Side-chain changes in an antibody Fv against a Bacillota HTH-like domain-containing protein

The surface covered by the antibody Fv comprised a helical stretch bearing basic and hydrophobic side chains, the end of another helix, and the loop that followed it. The target was an HTH-like domain-containing protein from Bacillota. Every structure and outcome described here was predicted by computation, and none was measured.

Target sequence: MLKKTRRDRKEAVLSQIQNETNYLAIQETHDETGCPISELCVFAGIPRSSYYKWLNRKESKNELFNGQLLPLIKEAYEEKNGILGYRQMTIKLNRENAFHVNQKRIYRLMQILGLTI

Starting Fv: VH: EVQLVESGGGLVQPGRSLRLSCTASGFTFSKFWMSWVRQAPGKGLEWVAEIRNKANSYHTEYAESVKGRFTISRDDSKSIVYLQMNSLRTEDTALYYCTRTLTFLQYMDPPSPDYKDVWGKGTTVTVSS VL: DIQMTQSPSSVSASVGDRVTITCRASQSISYYLNWYQQKPGKAPKLLIYAADDLESGVPSRFSGSGSGTDFTLTISSLQPEDFASYFCQQFYSAPRTFGGGTKVEME

Structure prediction before any mutation:
Amino acid sequence: MLKKTRRDRKEAVLSQIQNETNYLAIQETHDETGCPISELCVFAGIPRSSYYKWLNRKESKNELFNGQLLPLIKEAYEEKNGILGYRQMTIKLNRENAFHVNQKRIYRLMQILGLTI
Amino acid sequence: EVQLVESGGGLVQPGRSLRLSCTASGFTFSKFWMSWVRQAPGKGLEWVAEIRNKANSYHTEYAESVKGRFTISRDDSKSIVYLQMNSLRTEDTALYYCTRTLTFLQYMDPPSPDYKDVWGKGTTVTVSS
Amino acid sequence: DIQMTQSPSSVSASVGDRVTITCRASQSISYYLNWYQQKPGKAPKLLIYAADDLESGVPSRFSGSGSGTDFTLTISSLQPEDFASYFCQQFYSAPRTFGGGTKVEME
């Protein structure tokens, strides 16, 4: 019973990967179920090296996101004469712009810019 | 319902002026960058101009073909973006679309249906003797 | 200004065919490339954002790849509703130039 249930879950998970057929599905399935990336790649018919190439590319897009956000933080901080903390910065940026950035990211970026503790 | 509605198109002679308007509804207009894109009959798409939001100092950019002749502006209180077109030429003849400018920041953390691609139906400008 | 060279300018294809459209930028634009579909008399519709991110509601037969200067849009199995014009657009910097377009026609 447990063996068949585990196999049935694995097959259902891999069927969902095939329906969506992208690297994000592999990553999400690994994070949710603990199934090894190597097994997910084999069942999806995707080379393991291709998955890690995509993963590194996703991290590069995150760096670009941060780079575009830094000028907005700097400009807002100067507009408020340096009185804005990371909580208020997050609220201000999300209120004034068409995006949703989380507070932890804003805190980290403000540290990088040397703006308050 | 998110909408962009262009108006102000028409037939004009070369050298004359025309002002296009784009009225936005169903979303918080002041957060978004706005653009004009045109398409001549039977031709491809040509980006014309953009205007950024207040947080980006209302910065404007123009295609080289219209720089010095066209001015983009916005009125956040009325949710309208304008395109003032001066010294019109026959090559400015096109269907003019209003659209929300897509930025990288909108799609990375996390994606939201509220920031989807939105275009108007366009308004036709014909510049002819 | 960044020039976007899109090819082919047209392709004749049948339902079920695999169609590949390419765009080349005159300088590196990282991932800052969108793909649009346009049907006659309609406004363009975003298909793929940032080179390879499929827009919500777009069928999985559409995919994008590339970064830097060379980008590809692939339709894995052409459907009747896919006969349309396709445009790439760089959004790395203003002016946010479009490619010349590719018309996908029924053979």

Binder residues carry the prefix H: (heavy chain) or L: (light chain), and target residues carry none. Numbering is sequential along each chain. Each step was compared with the parent sequence, the best design up to that point.

Step 1 made the change L:D52E in CDR-L2 and came out level with the parent sequence, so it was not retained. Aspartate had formed salt bridges with R57 and K61. The longer glutamate bridged only to R57 but also lay against it, which may have offset the loss.

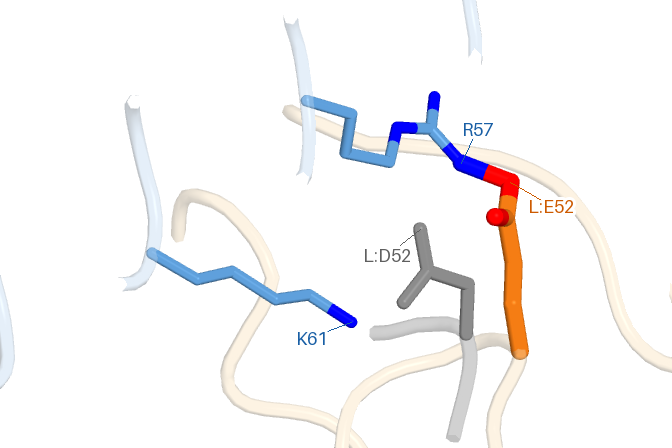
L:D52E beside R57 and K61, with the old side chain in gray, the new one in orange and target residues in blue. These views use one predicted model apiece and draw its polar contacts as dashes; some don't hold up in repeat predictions, and the text doesn't count them.

Step 2, H:D109N/P111K in CDR-H3, came out ahead in the prediction and became the parent sequence. H:D109 had touched F65 and paired with R105, whereas the neutral asparagine rested on H100 and hydrogen-bonded to its backbone. Neither H:P111 nor H:K111 made steady contact. H:Y115 gained a bond to the F99 backbone, while H:K31 lost bonds to N94 and A98. Neither change could be credited alone.

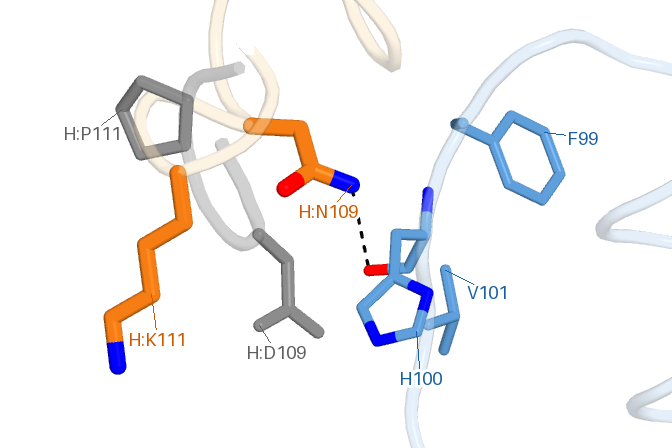
H:D109N/P111K near F99, H100 and V101, with the old binder superimposed on the new pose.

With H:F104L in CDR-H3, step 3 came out behind. Phenylalanine had covered L64, F65 and Q68, but leucine missed F65, and H:M108 lost contact with K61. The broad aromatic ring probably spanned this helical face better.

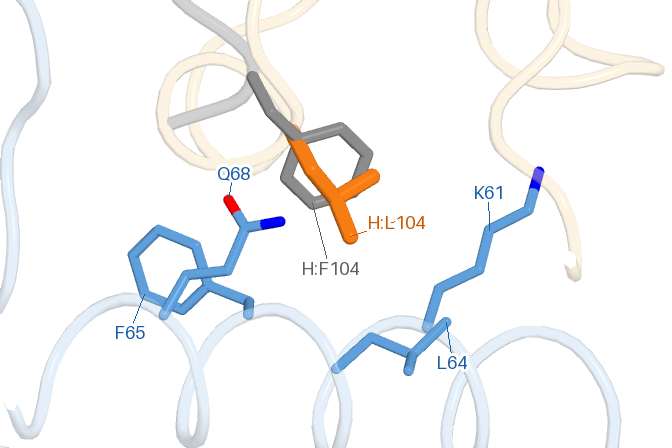
H:F104L with K61, L64, F65 and Q68.

Step 4 introduced H:Q106P/N109M into CDR-H3 and fell behind in the prediction. The two amides had hydrogen-bonded to the backbones of A98 and H100. Proline made no lasting contact, methionine only grazed A98, and the pose shifted, costing H:F104 and H:L105 some helix contacts. Nonpolar side chains were presumably poor partners for this exposed backbone.

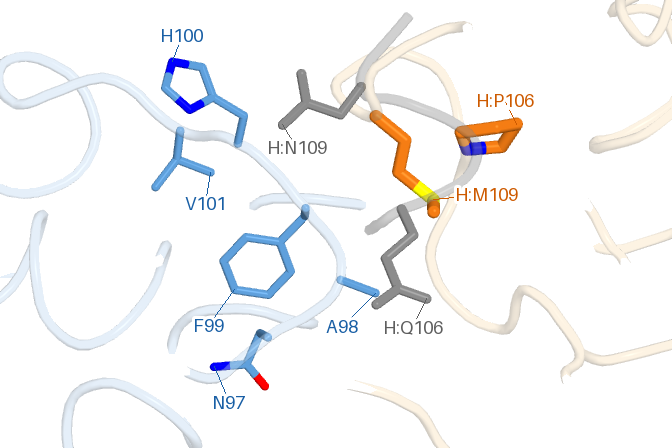
H:Q106P/N109M beside the target loop from N97 to V101.

Step 5 combined H:L105I in CDR-H3 with L:D52W and came out far behind. H:L105 had nestled among F65, Q68, L69 and F99, and L:D52 had paired with R57 and K61. The variant could not be placed reliably, so the effects of altered branching and lost charge remained unresolved.

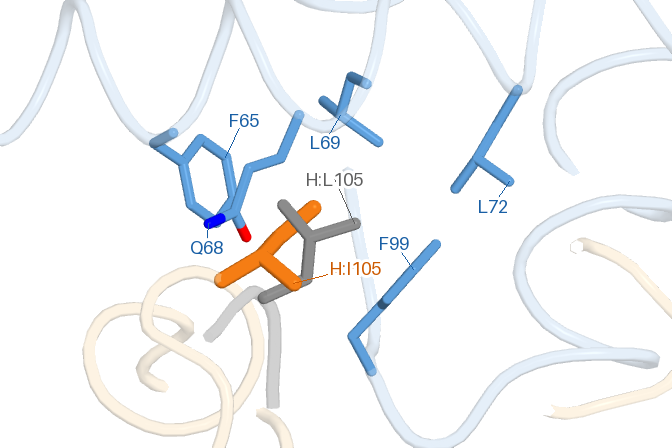
H:L105I with F65, Q68, L69, L72 and F99.

In step 6, the prediction put the CDR-L2 change L:A50W behind the parent sequence. Tryptophan kept the backbone hydrogen bond to K61 and added packing against K61 and L64. However, H:L105 lost L69 and H:Q106 lost A98, suggesting that the extra bulk disturbed the seating of CDR-H3.

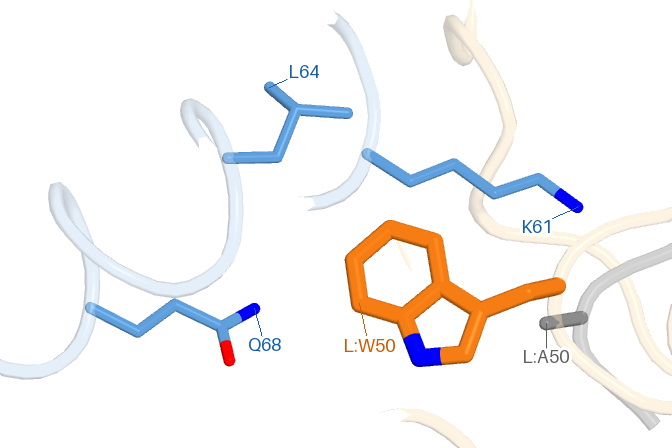
L:A50W next to K61, L64 and Q68.

Step 7, H:L105Y, came out behind. Tyrosine retained leucine's contacts with F65, Q68 and F99 but not with L69, and neighbouring H:F104 lost Q68. This largely hydrophobic site seemed to fit leucine better than a larger ring with a polar tip.

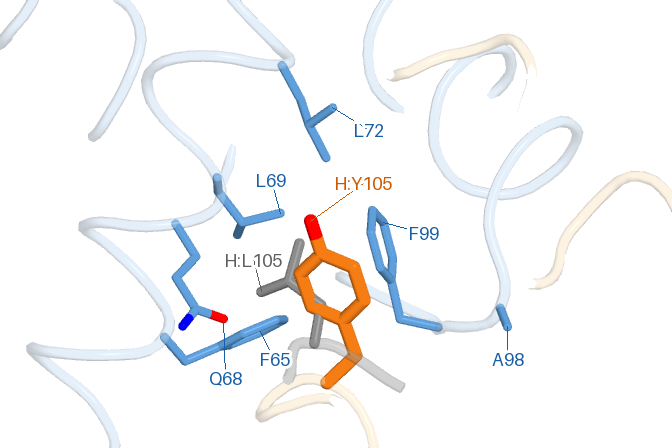
H:L105Y among F65, Q68, L69, L72, A98 and F99.

H:N53S in CDR-H2 left step 8 even with the parent sequence and was not kept. Asparagine had only brushed E96 and N97, and the shorter serine held no steady contact. Although the pose shifted, there was apparently little to lose here.

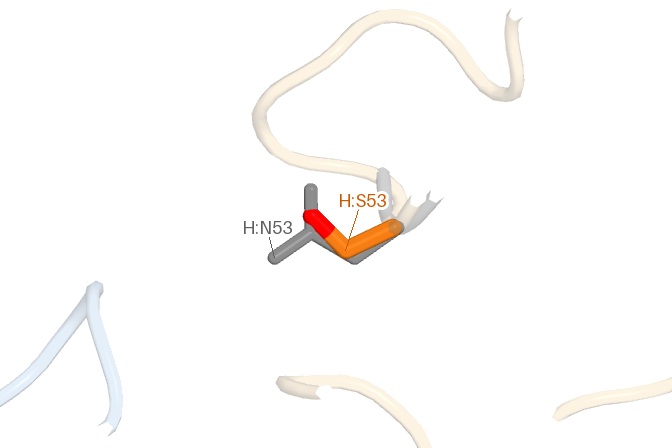
H:N53S, with the old binder superimposed on the new pose and no target residue near enough to draw.

Step 9 tested L:D52Q, which came out behind in the prediction. The salt bridges to R57 and K61 gave way to a marginal contact with K61. Because the similarly sized glutamate had been tolerated, the missing negative charge was the likely cause.

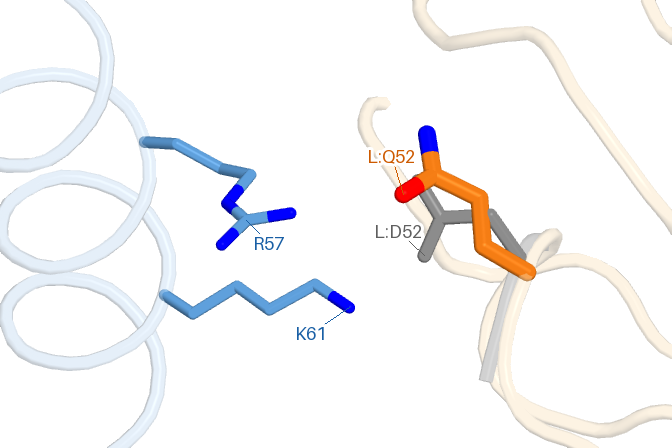
L:D52Q beside R57 and K61.

In step 10, H:F104T/L:S30K finished far behind. H:F104 had lain across L64, F65 and Q68, while L:S30 in CDR-L1 had scarcely reached L64. No dependable pose emerged. Removing the ring and adding a positive charge near a basic helix were both plausible liabilities, but they were not separated.

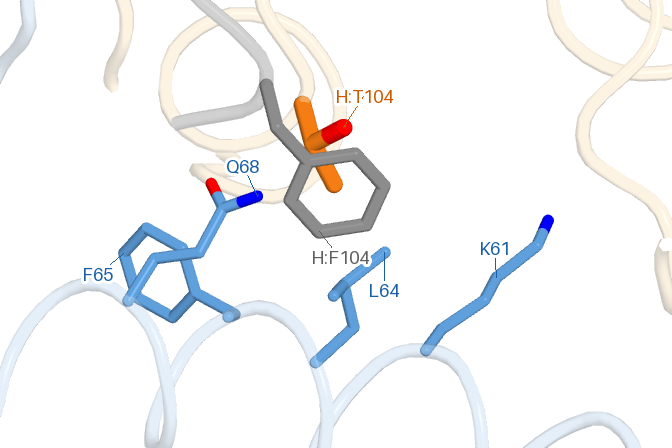
H:F104T with K61, L64, F65 and Q68.

Step 11 paired the reversion H:N109D with L:R96Y in CDR-L3 and came out behind. Aspartate kept asparagine's contacts with H100, and neither L:R96 nor L:Y96 engaged the target steadily. The pose shifted, and H:Q106 and H:Y115 lost their bonds to the loop backbone, effects that could not be assigned to either change.

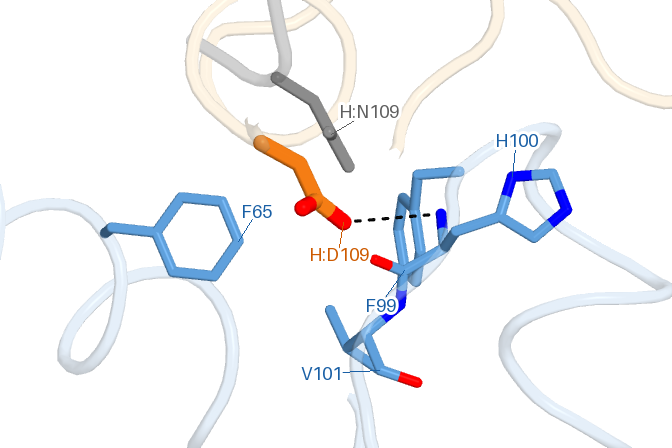
H:N109D near F65, F99, H100 and V101.

Step 12, H:Q106E, came out ahead in the prediction and was carried forward. Glutamate gave up glutamine's hydrogen bond to the A98 backbone but lay against F99 as well as A98. H:N109 gained contact with F65 and a main-chain bond with H100, and H:K111 bonded to the N94 backbone, although H:Y115 lost F99. The benefit may have come from this wider resettling of CDR-H3.

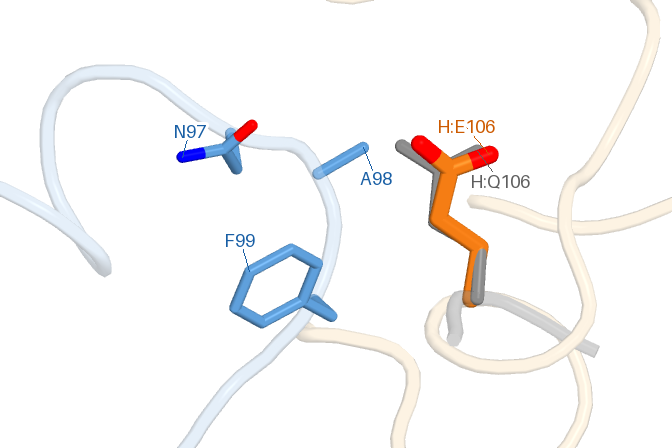
H:Q106E beside N97, A98 and F99.

Step 13 applied H:F32L/N53S and came out level, leaving the parent sequence unchanged. In CDR-H1, H:F32 had rested on A98, which leucine hardly reached, and serine lost the faint contact of H:N53 with N97. New contacts elsewhere, including a bond from H:K31 to the N94 backbone, may have compensated.

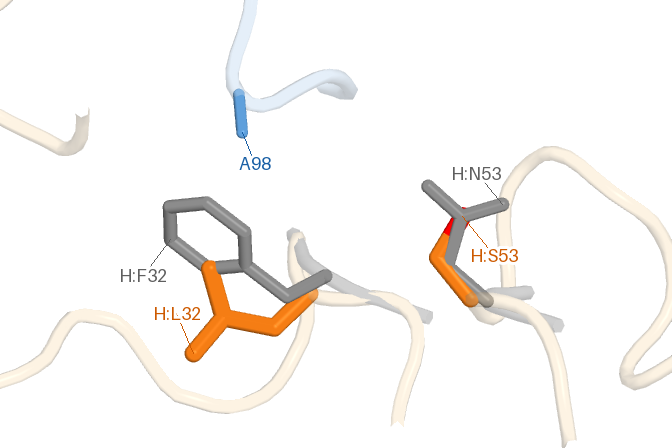
H:F32L/N53S with A98, the old binder superimposed on the new pose.

L:R96Y on its own, in step 14, came out far behind in the prediction. Neither side chain made steady contact with the target, and the only difference was a new contact between L:Y32 and L64. The contacts did not explain the result.

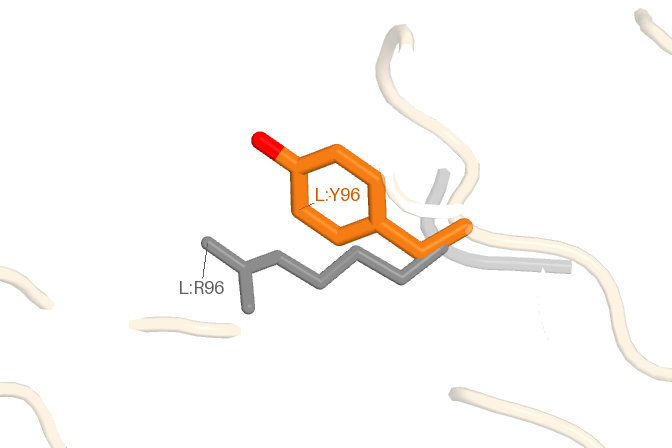
L:R96Y, with the old binder superimposed on the new pose and no target residue within drawing range.

Step 15 changed CDR-H1 and CDR-H2 with H:K31L/A55P, came out ahead and supplied the new parent sequence. Leucine lost lysine's hydrogen bond to the R95 backbone but stayed against E96, N97 and A98. Proline met E96, whereas alanine had merely skimmed E75. Better packing at the helix end or a stiffer CDR-H2 might have helped, though neither change was tested alone.

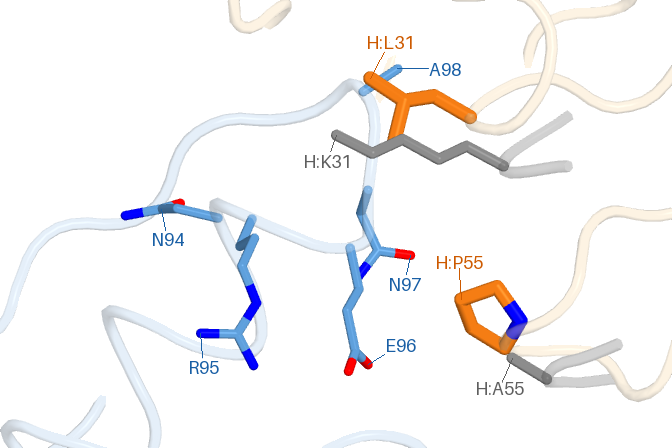
H:K31L/A55P beside the target segment from N94 to A98.

Step 16, H:L31K/L:Y32H, fell behind the parent sequence. The restored lysine bonded to the backbones of R95 and N97 but lacked leucine's packing against E96 and A98. In CDR-L1, histidine touched L64 in place of tyrosine's hydrogen bond to Q68. Either loss could have contributed.

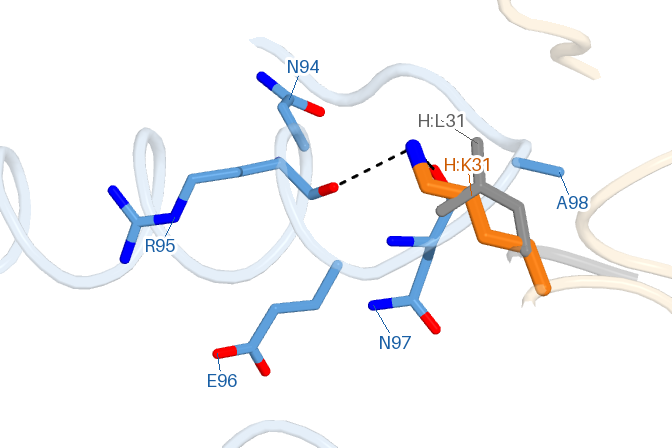
H:L31K with N94, R95, E96, N97 and A98.

In step 17, H:E106L came out far behind in the prediction. Glutamate had lain against A98 and F99, and the leucine variant yielded no trustworthy pose. Together with the glutamine and proline variants, this suggested a preference for a polar side chain, even beside hydrophobic target residues.

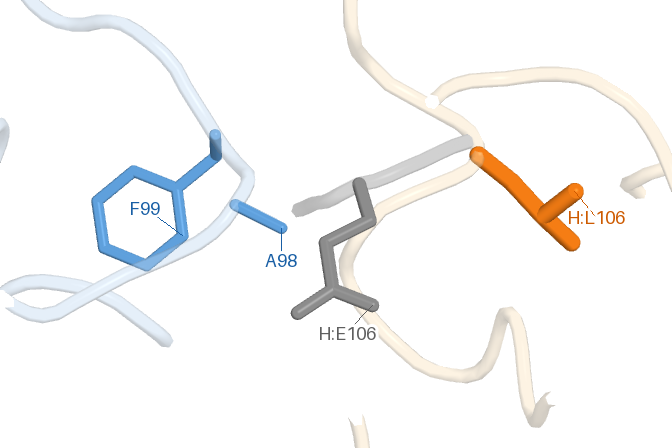
H:E106L near A98 and F99, with the variant superimposed on the earlier design's pose.

The best design overall came from step 15 and carried H:K31L/A55P/Q106E/D109N/P111K with an unchanged light chain. It came out far ahead of the starting Fv in the prediction, and its interface was modelled with confidence.

Final Fv: VH: EVQLVESGGGLVQPGRSLRLSCTASGFTFSLFWMSWVRQAPGKGLEWVAEIRNKPNSYHTEYAESVKGRFTISRDDSKSIVYLQMNSLRTEDTALYYCTRTLTFLEYMNPKSPDYKDVWGKGTTVTVSS VL: DIQMTQSPSSVSASVGDRVTITCRASQSISYYLNWYQQKPGKAPKLLIYAADDLESGVPSRFSGSGSGTDFTLTISSLQPEDFASYFCQQFYSAPRTFGGGTKVEME

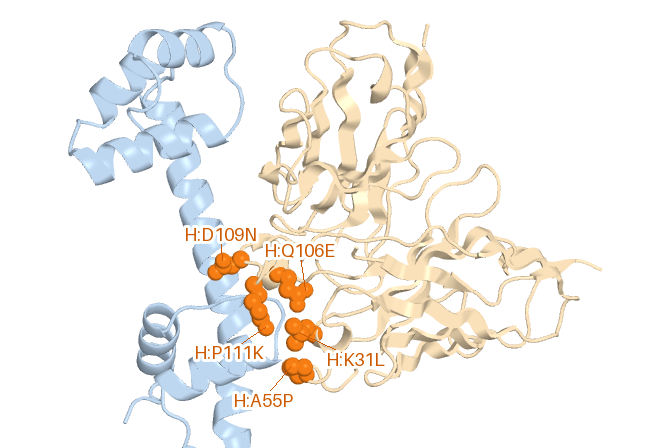
The final complex, with the target in pale blue, the binder in pale orange and side chains that differ from the start as orange spheres.

The predictions favored a hydrophobic centre on the helical face around F65: an aromatic ring at H:104 and a leucine at H:105 reaching L69 and F99, with H:M108 alongside. At the basic patch of R57 and K61, they favored an acidic side chain at L:52. L:D53 added a salt bridge to K61, and L:Y32 hydrogen-bonded to Q68.

Along N94 to H100, the favored design combined polar CDR-H3 residues with nonpolar packing. H:E106 lay against A98 and F99, H:N109 and H:K111 bonded to the target backbone, and H:L31 and H:P55 met E96, although the benefits of those last four appeared only in pairs. Smaller residues were tolerated at H:32 and H:53. The predictions argued against shrinking H:F104, enlarging H:L105 or L:A50, neutralizing L:D52, making H:106 nonpolar, and replacing L:R96 with tyrosine, even though that arginine made no steady contact with the target.